Researcher: The target is Trm112p-like protein: MINKDLLEIVACPETLQPLTEADGALIARVNAAIAGRTLTNVGGERVTEPIEGGLLREDGQIVYPIRDGIPVLLVDEGIAVPAA

The starting nanobody, numbered sequentially along its chain, is: EVQLVESGGGLVQPGGSLRLSCAASGRTSSINIMAWYRQAPGKGRELVAGINTRGTTRYADSVKGRFTISRDNAKNTLYLQMNSLRPEDTAVYYCVAQSILPDSSGYRAKGTVSYWGQGTLVTVSS

Folding the sequences together gives this model.
Amino acid sequence: MINKDLLEIVACPETLQPLTEADGALIARVNAAIAGRTLTNVGGERVTEPIEGGLLREDGQIVYPIRDGIPVLLVDEGIAVPAA
Amino acid sequence: EVQLVESGGGLVQPGGSLRLSCAASGRTSSINIMAWYRQAPGKGRELVAGINTRGTTRYADSVKGRFTISRDNAKNTLYLQMNSLRPEDTAVYYCVAQSILPDSSGYRAKGTVSYWGQGTLVTVSS
């Protein structure tokens, strides 16, 4: 279970934009792209493991993964939001 | 294990100025973002201003042009210069640090965690 207080106090490490919890539809699209081996992160690495959740940047362009209940707020670990 | 201690709050008249300080100690080299949040009575916490390690800043629209965030890396101290204060700026102001959490090997980041100070009260009243 993700601690909601942590979600309110985090910001994008690159732009400092606020983040909100990604909805299930977005997480499913990201995980489908991971399963299809078509997803690379901002750092250029292929994302190989599904994410349990994410933090969507205010502009809608980047989602940061949540893994093991911990937000991964590192610029290189950001995931460009896949097209619907 | 980052400790944050705020200071500089107080009572000030509308139009006045205050400078808040936040001293960081502990594992300060792992901090990637520092920020000021505020919470007015009966309201949620809101981001006021943030700064990253590259010096990029962001401000809430309500404070742009009046507040300035800065950081002295040699002193591990975050500042918020607050000018042209208004009664609606009355709140408890919190210093926040977002810190990188290394994995067990120490070579990779496992994720990030946030640390909060105890807060310093700013009251803007005539």

Modeller: All structures and binding effects here are predicted, not measured.

Researcher: So if I introduce Asn32→Glu + Ser99→Ala + Pro102→Tyr into the binder, does binding go down?

Modeller: No, predicted binding goes up, and this becomes the parent, the design the next step builds on. In CDR1, Asn32 hydrogen-bonds to the backbone of target Leu73, whereas Glu32 only grazes that area. Binder Gln98 also loses its contact with Leu73. The two CDR3 positions make no lasting target contact before or after, so the contacts don't explain the gain.

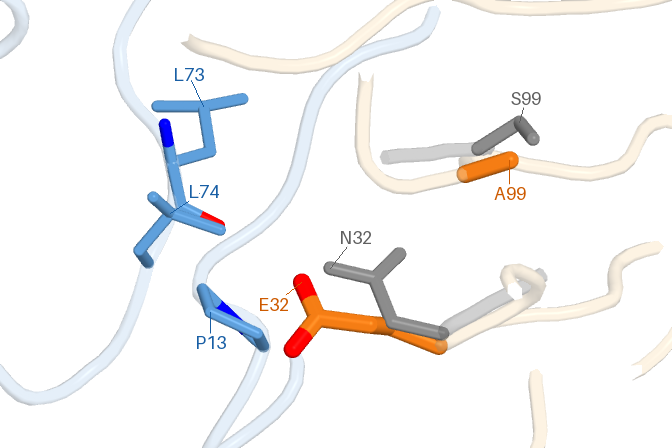
Asn32→Glu + Ser99→Ala, with old side chains gray, new ones orange, and target Pro13, Leu73 and Leu74 blue. The close-ups each come from a single predicted structure, whose polar contacts are dashed; the text follows the consensus of the predictions, so the two can differ.

Researcher: What does Gly50→Asp + Ala109→Gly do to affinity?

Modeller: It sharply reduces predicted affinity, so the parent stays. In the parent, Gly50 in CDR2 skims target Leu16, and Ala109 in CDR3 rests against target Leu74. The variant has no reliable bound structure. A charge beside one leucine or a methyl group lost from the other could be responsible.

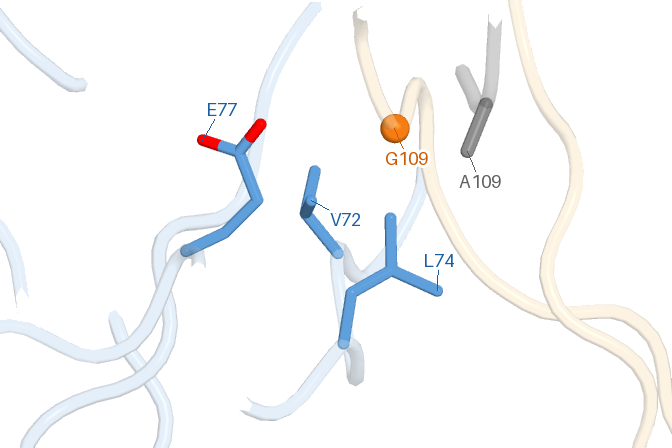
Ala109→Gly laid onto the parent's pose, with target Val72, Leu74 and Glu77.

Researcher: What would you expect from Thr112→Met + Ser114→Tyr?

Modeller: Expect weaker binding, so neither is kept. In the parent's CDR3, Thr112 pairs its backbone with that of target Pro71 and lies against target Leu73, while Ser114 touches target Ile9. The larger side chains may not fit together there, but the variant cannot be placed with confidence.

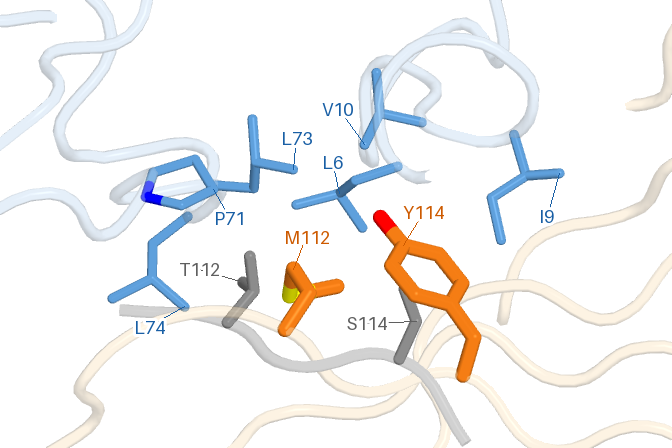
Thr112→Met + Ser114→Tyr, with target Ile9, Pro71 and Leu73.

Researcher: If I introduce Thr57→Tyr, does binding go down?

Modeller: No, predicted binding holds steady, and the parent stays. Either side chain at this CDR2 position only brushes target Leu16, so the ring seems to add little. Binder Ser114 also loses its packing against target Ile9.

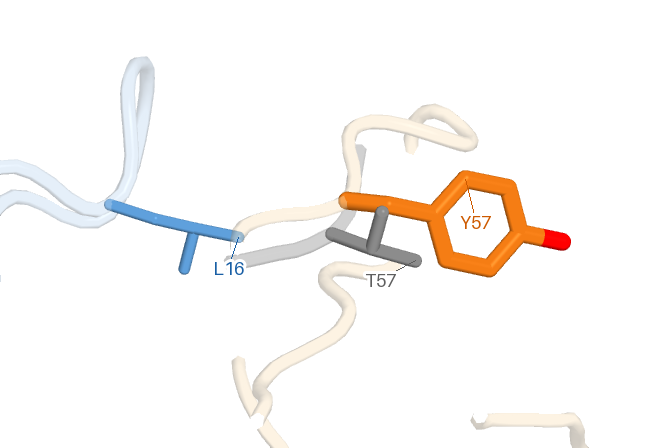
Thr57→Tyr beside target Leu16.

Researcher: What does Glu32→Tyr + Ile33→Trp + Gly111→Asp do to affinity?

Modeller: It greatly reduces predicted affinity, and the changes are dropped. In the parent, Ile33 in CDR1 nestles against target Ala11, Pro13 and Leu16, while binder Glu32 and Gly111 make only glancing contact. Two bulky rings or a new charge could disturb this largely nonpolar fit, but there is no dependable pose to tell which.

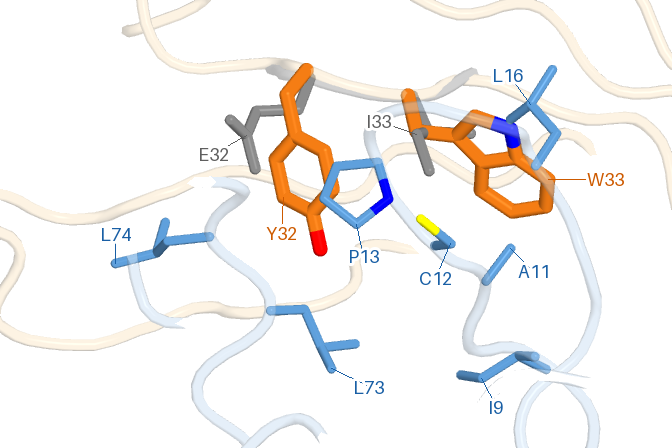
Glu32→Tyr + Ile33→Trp laid onto the parent's pose, with target Ala11, Pro13, Leu16 and Leu74.

Researcher: What would you expect if Ile100→Asp were applied?

Modeller: Expect roughly unchanged binding, so the parent stays. This CDR3 position gives up most of its contact with target Leu74. Meanwhile, binder Lys110 gains a salt bridge to target Glu77, and binder Thr112 a hydrogen bond to the backbone of target Leu73, which may compensate.

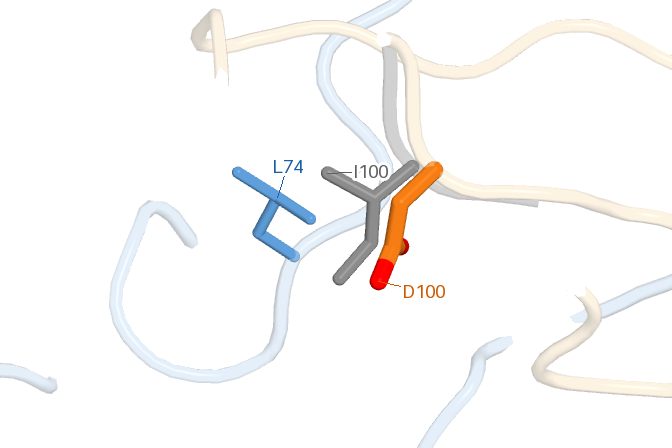
Ile100→Asp beside target Leu74.

Researcher: So if I introduce Gly111→Tyr, does binding go down?

Modeller: Yes, predicted binding drops, and glycine stays. This CDR3 residue lightly touches target Ile70, Pro71, Val72 and Leu74. Having no side chain probably lets it approach that loop closely, though the variant's pose is too uncertain to confirm crowding.

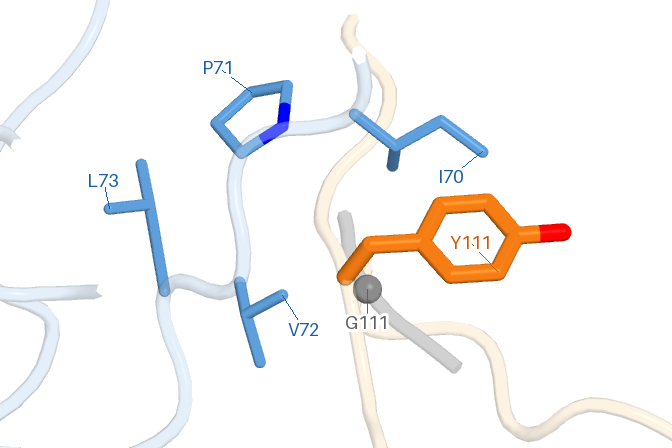
Gly111→Tyr laid onto the parent's pose, with target Ile70 through Leu73.

Researcher: What does Ile100→Thr + Ala109→Pro do to affinity?

Modeller: It raises predicted affinity, giving a new parent. Both positions keep touching target Leu74, and Pro109 also reaches target Val72. Binder Glu32 now meets that leucine too, and binder Thr112 hydrogen-bonds to the backbone of target Leu73, although binder Leu101 leaves target Ile70. Proline may stiffen CDR3 while adding nonpolar surface, but its effect cannot be separated from threonine's.

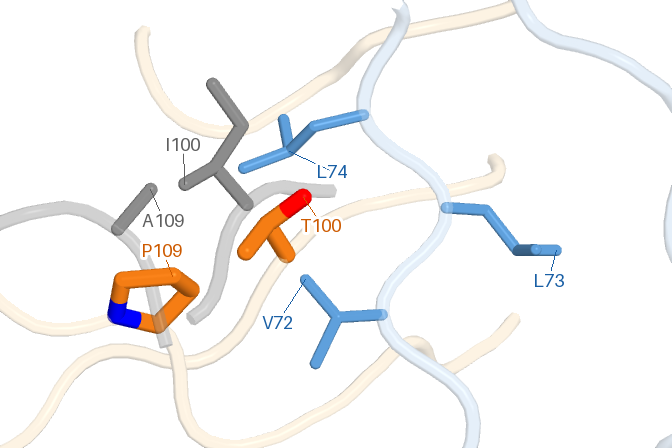
Ile100→Thr + Ala109→Pro, with target Val72, Leu73 and Leu74.

Researcher: What would you expect from Ser114→Leu?

Modeller: Expect much stronger binding, and this becomes the parent. Serine by now only grazes Leu6 and Ile9 on a target helix, whereas leucine sits against both and the adjoining Val10. Covering that hydrophobic patch probably drives the gain. Binder Thr112 also adds a hydrogen bond to the backbone of target Pro71, while binder Arg45 loses a salt bridge to target Glu8.

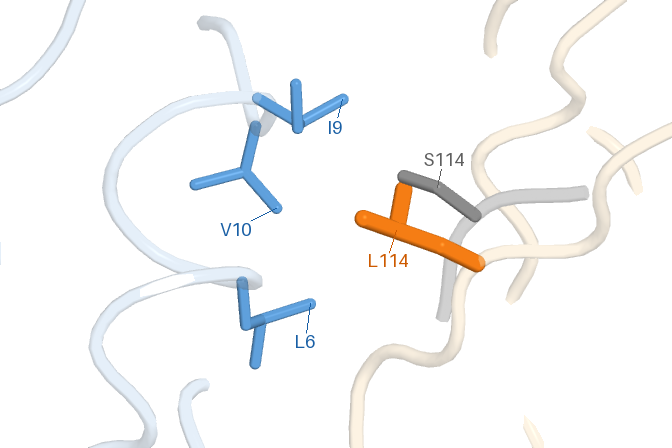
Ser114→Leu, with target Leu6, Ile9 and Val10.

Researcher: If I introduce Ile33→Trp alone, does binding go down?

Modeller: Yes, predicted binding drops, so isoleucine stays. Tryptophan keeps target Ala11 and Leu16, adds Ile9 and Val10, and hydrogen-bonds to the Ala11 backbone, but loses target Pro13. The snug fit against that proline may matter more than a wider reach.

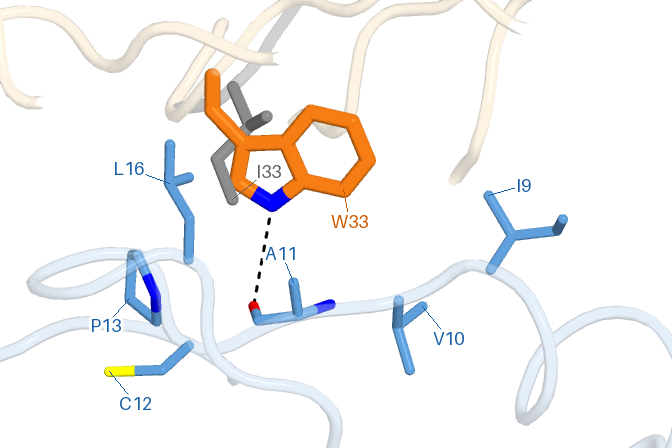
Ile33→Trp, with target Ile9 through Pro13 and Leu16.

Researcher: What does Glu32→Ile + Thr56→His do to affinity?

Modeller: It reduces predicted affinity, and neither is kept. Ile32 only skims target Leu74, where glutamate makes fuller contact. In CDR2, His56 trades threonine's contact with target Leu16 for a hydrogen bond to the backbone of target Glu14. Looser packing against either leucine could explain the loss.

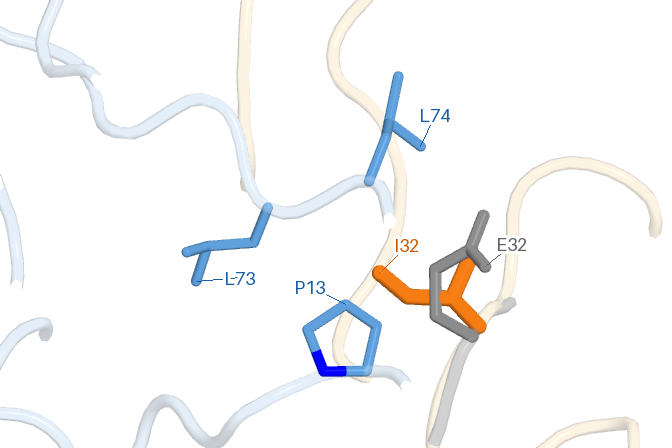
Glu32→Ile, with target Pro13, Leu73 and Leu74.

Researcher: What would you expect from Thr56→Tyr + Gly111→Lys + Thr112→Pro?

Modeller: Expect much weaker binding, so the parent stays. Pro112 still touches target Pro71 and Leu73 but, lacking both a backbone NH and a hydroxyl, loses threonine's hydrogen bonds to them. Tyr56 meets target Thr15 as well as Leu16, and Lys111 meets target Ile70. Binder Lys110 replaces Pro109 against target Val72 and Leu74 and pairs with target Glu77. The lost hydrogen bonds are a plausible cause, though this step doesn't isolate them.

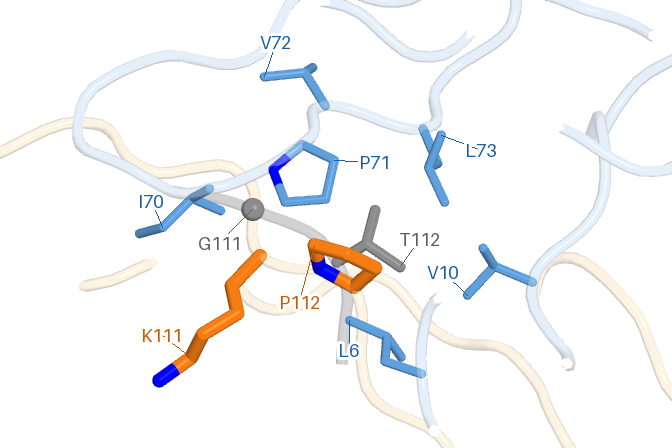
Gly111→Lys + Thr112→Pro, with target Ile70 through Leu73.

Researcher: So if I introduce Ile33→Trp + Pro109→Phe, does binding go down?

Modeller: Yes, predicted binding drops steeply, and both are discarded. Trp33 again loses target Pro13. Phe109 adds target Ile70 to proline's contacts, but binder Thr112 loses its backbone pairing with target Pro71 and its hydrogen bond to Leu73, and binder Glu32 shifts from target Leu74 to Pro13. Since tryptophan alone costs less, phenylalanine probably adds harm by displacing CDR3.

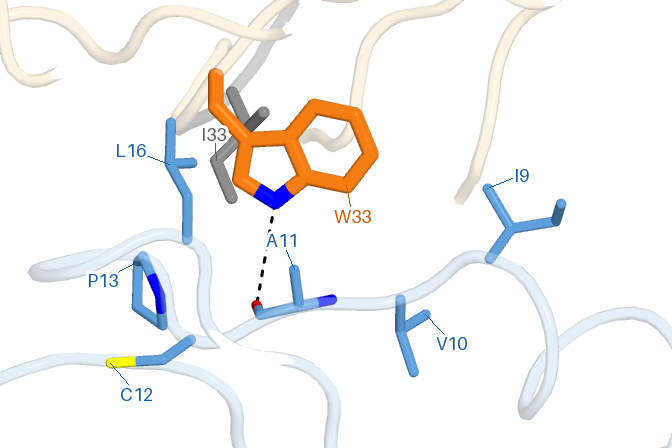
Ile33→Trp, with target Ile9, Ala11, Pro13 and Leu16.

Researcher: What does Arg58→His do to affinity?

Modeller: It leaves predicted affinity about the same, and arginine stays. In CDR2, histidine still touches target Leu16 but loses arginine's hydrogen bond to that residue's backbone and its contact with target Pro18. Those extras seem to contribute little.

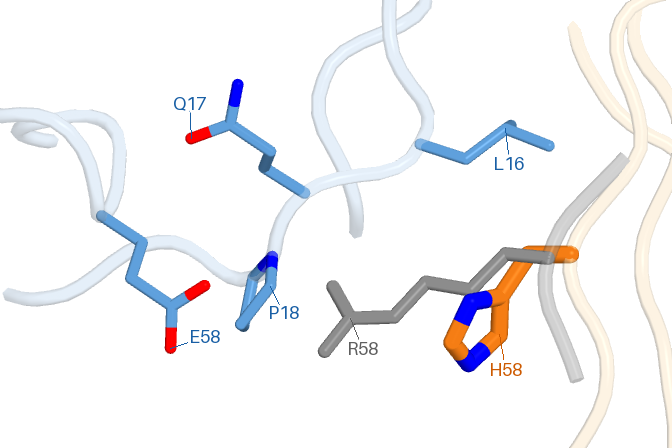
Arg58→His, with target Leu16, Gln17, Pro18 and Glu58.

Researcher: What would you expect if Gln98→His were applied?

Modeller: Expect much weaker binding, so glutamine stays. Early in CDR3, Gln98 lies against target Val10 and hydrogen-bonds to the backbone of target Ala11. Histidine touches target Ile9 and Val10 but loses that bond. Binder Leu114 also loses Val10, and binder Thr112 one hydrogen bond to target Pro71, suggesting that the rigid ring unsettles its neighbours.

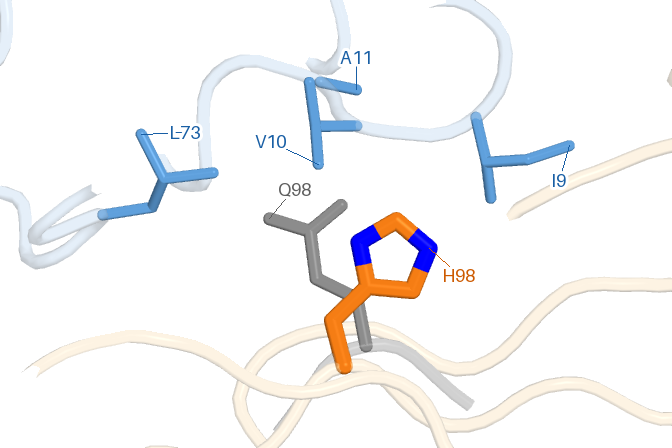
Gln98→His, with target Ile9, Val10, Ala11 and Leu73.

Researcher: If I introduce Gln98→Tyr + Thr100→Ile, does binding go down?

Modeller: Yes, predicted binding falls sharply, and the parent stays. No trustworthy pose shows what becomes of their contacts with target Val10, Ala11 and Leu74. Earlier parents tolerate Ile100, so another ring at binder position 98 is the likelier cause.

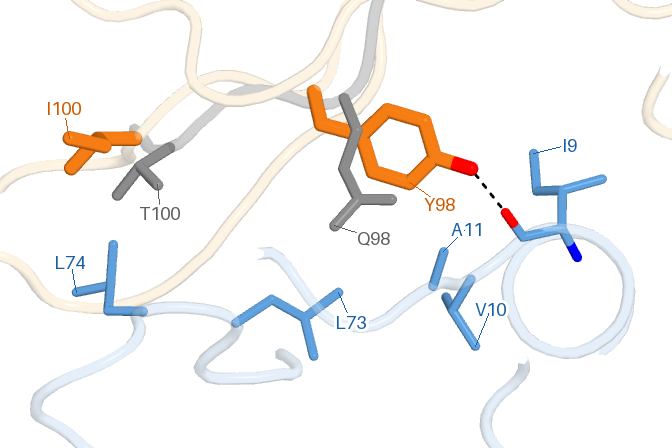
Gln98→Tyr + Thr100→Ile, with target Val10, Ala11 and Leu74.

Researcher: Which design comes out best overall?

Modeller: The one carrying Asn32→Glu + Ser99→Ala + Ile100→Thr + Pro102→Tyr + Ala109→Pro + Ser114→Leu. It is predicted to bind far better than the start, with a confidently modelled interface: EVQLVESGGGLVQPGGSLRLSCAASGRTSSIEIMAWYRQAPGKGRELVAGINTRGTTRYADSVKGRFTISRDNAKNTLYLQMNSLRPEDTAVYYCVAQATLYDSSGYRPKGTVLYWGQGTLVTVSS

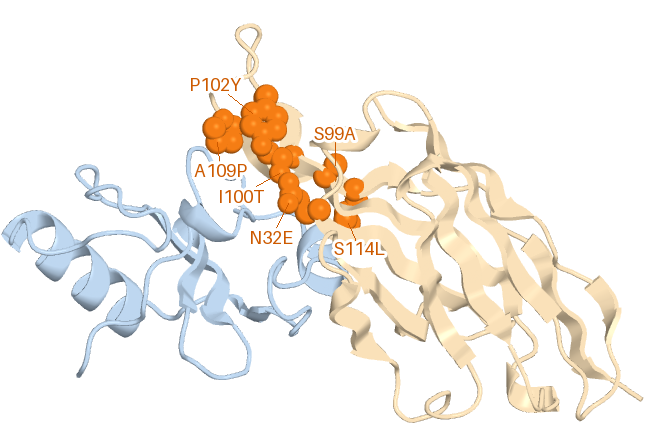
The final complex, with the target pale blue, the binder pale orange and side chains differing from the start as orange spheres.

Researcher: What does this target want from a binder?

Modeller: The predictions favor modestly sized nonpolar side chains on its hydrophobic patches: Leu114 against target Leu6, Ile9 and Val10, Ile33 against target Ala11, Pro13 and Leu16, and probably Pro109 against target Val72 and Leu74. They also favor polar residues that hydrogen-bond to its backbone, notably Gln98 to target Ala11 and Thr112 to target Pro71 and Leu73. Binder Tyr37, Asn52 and Trp116 make contacts too, but are never varied.

Binder positions 57, 58 and 100 appear more forgiving. The predictions argue against aromatic rings at binder positions 33, 98 and 109, against replacing Gly111, and against changes that break Thr112's backbone pairing, even when they add contacts elsewhere.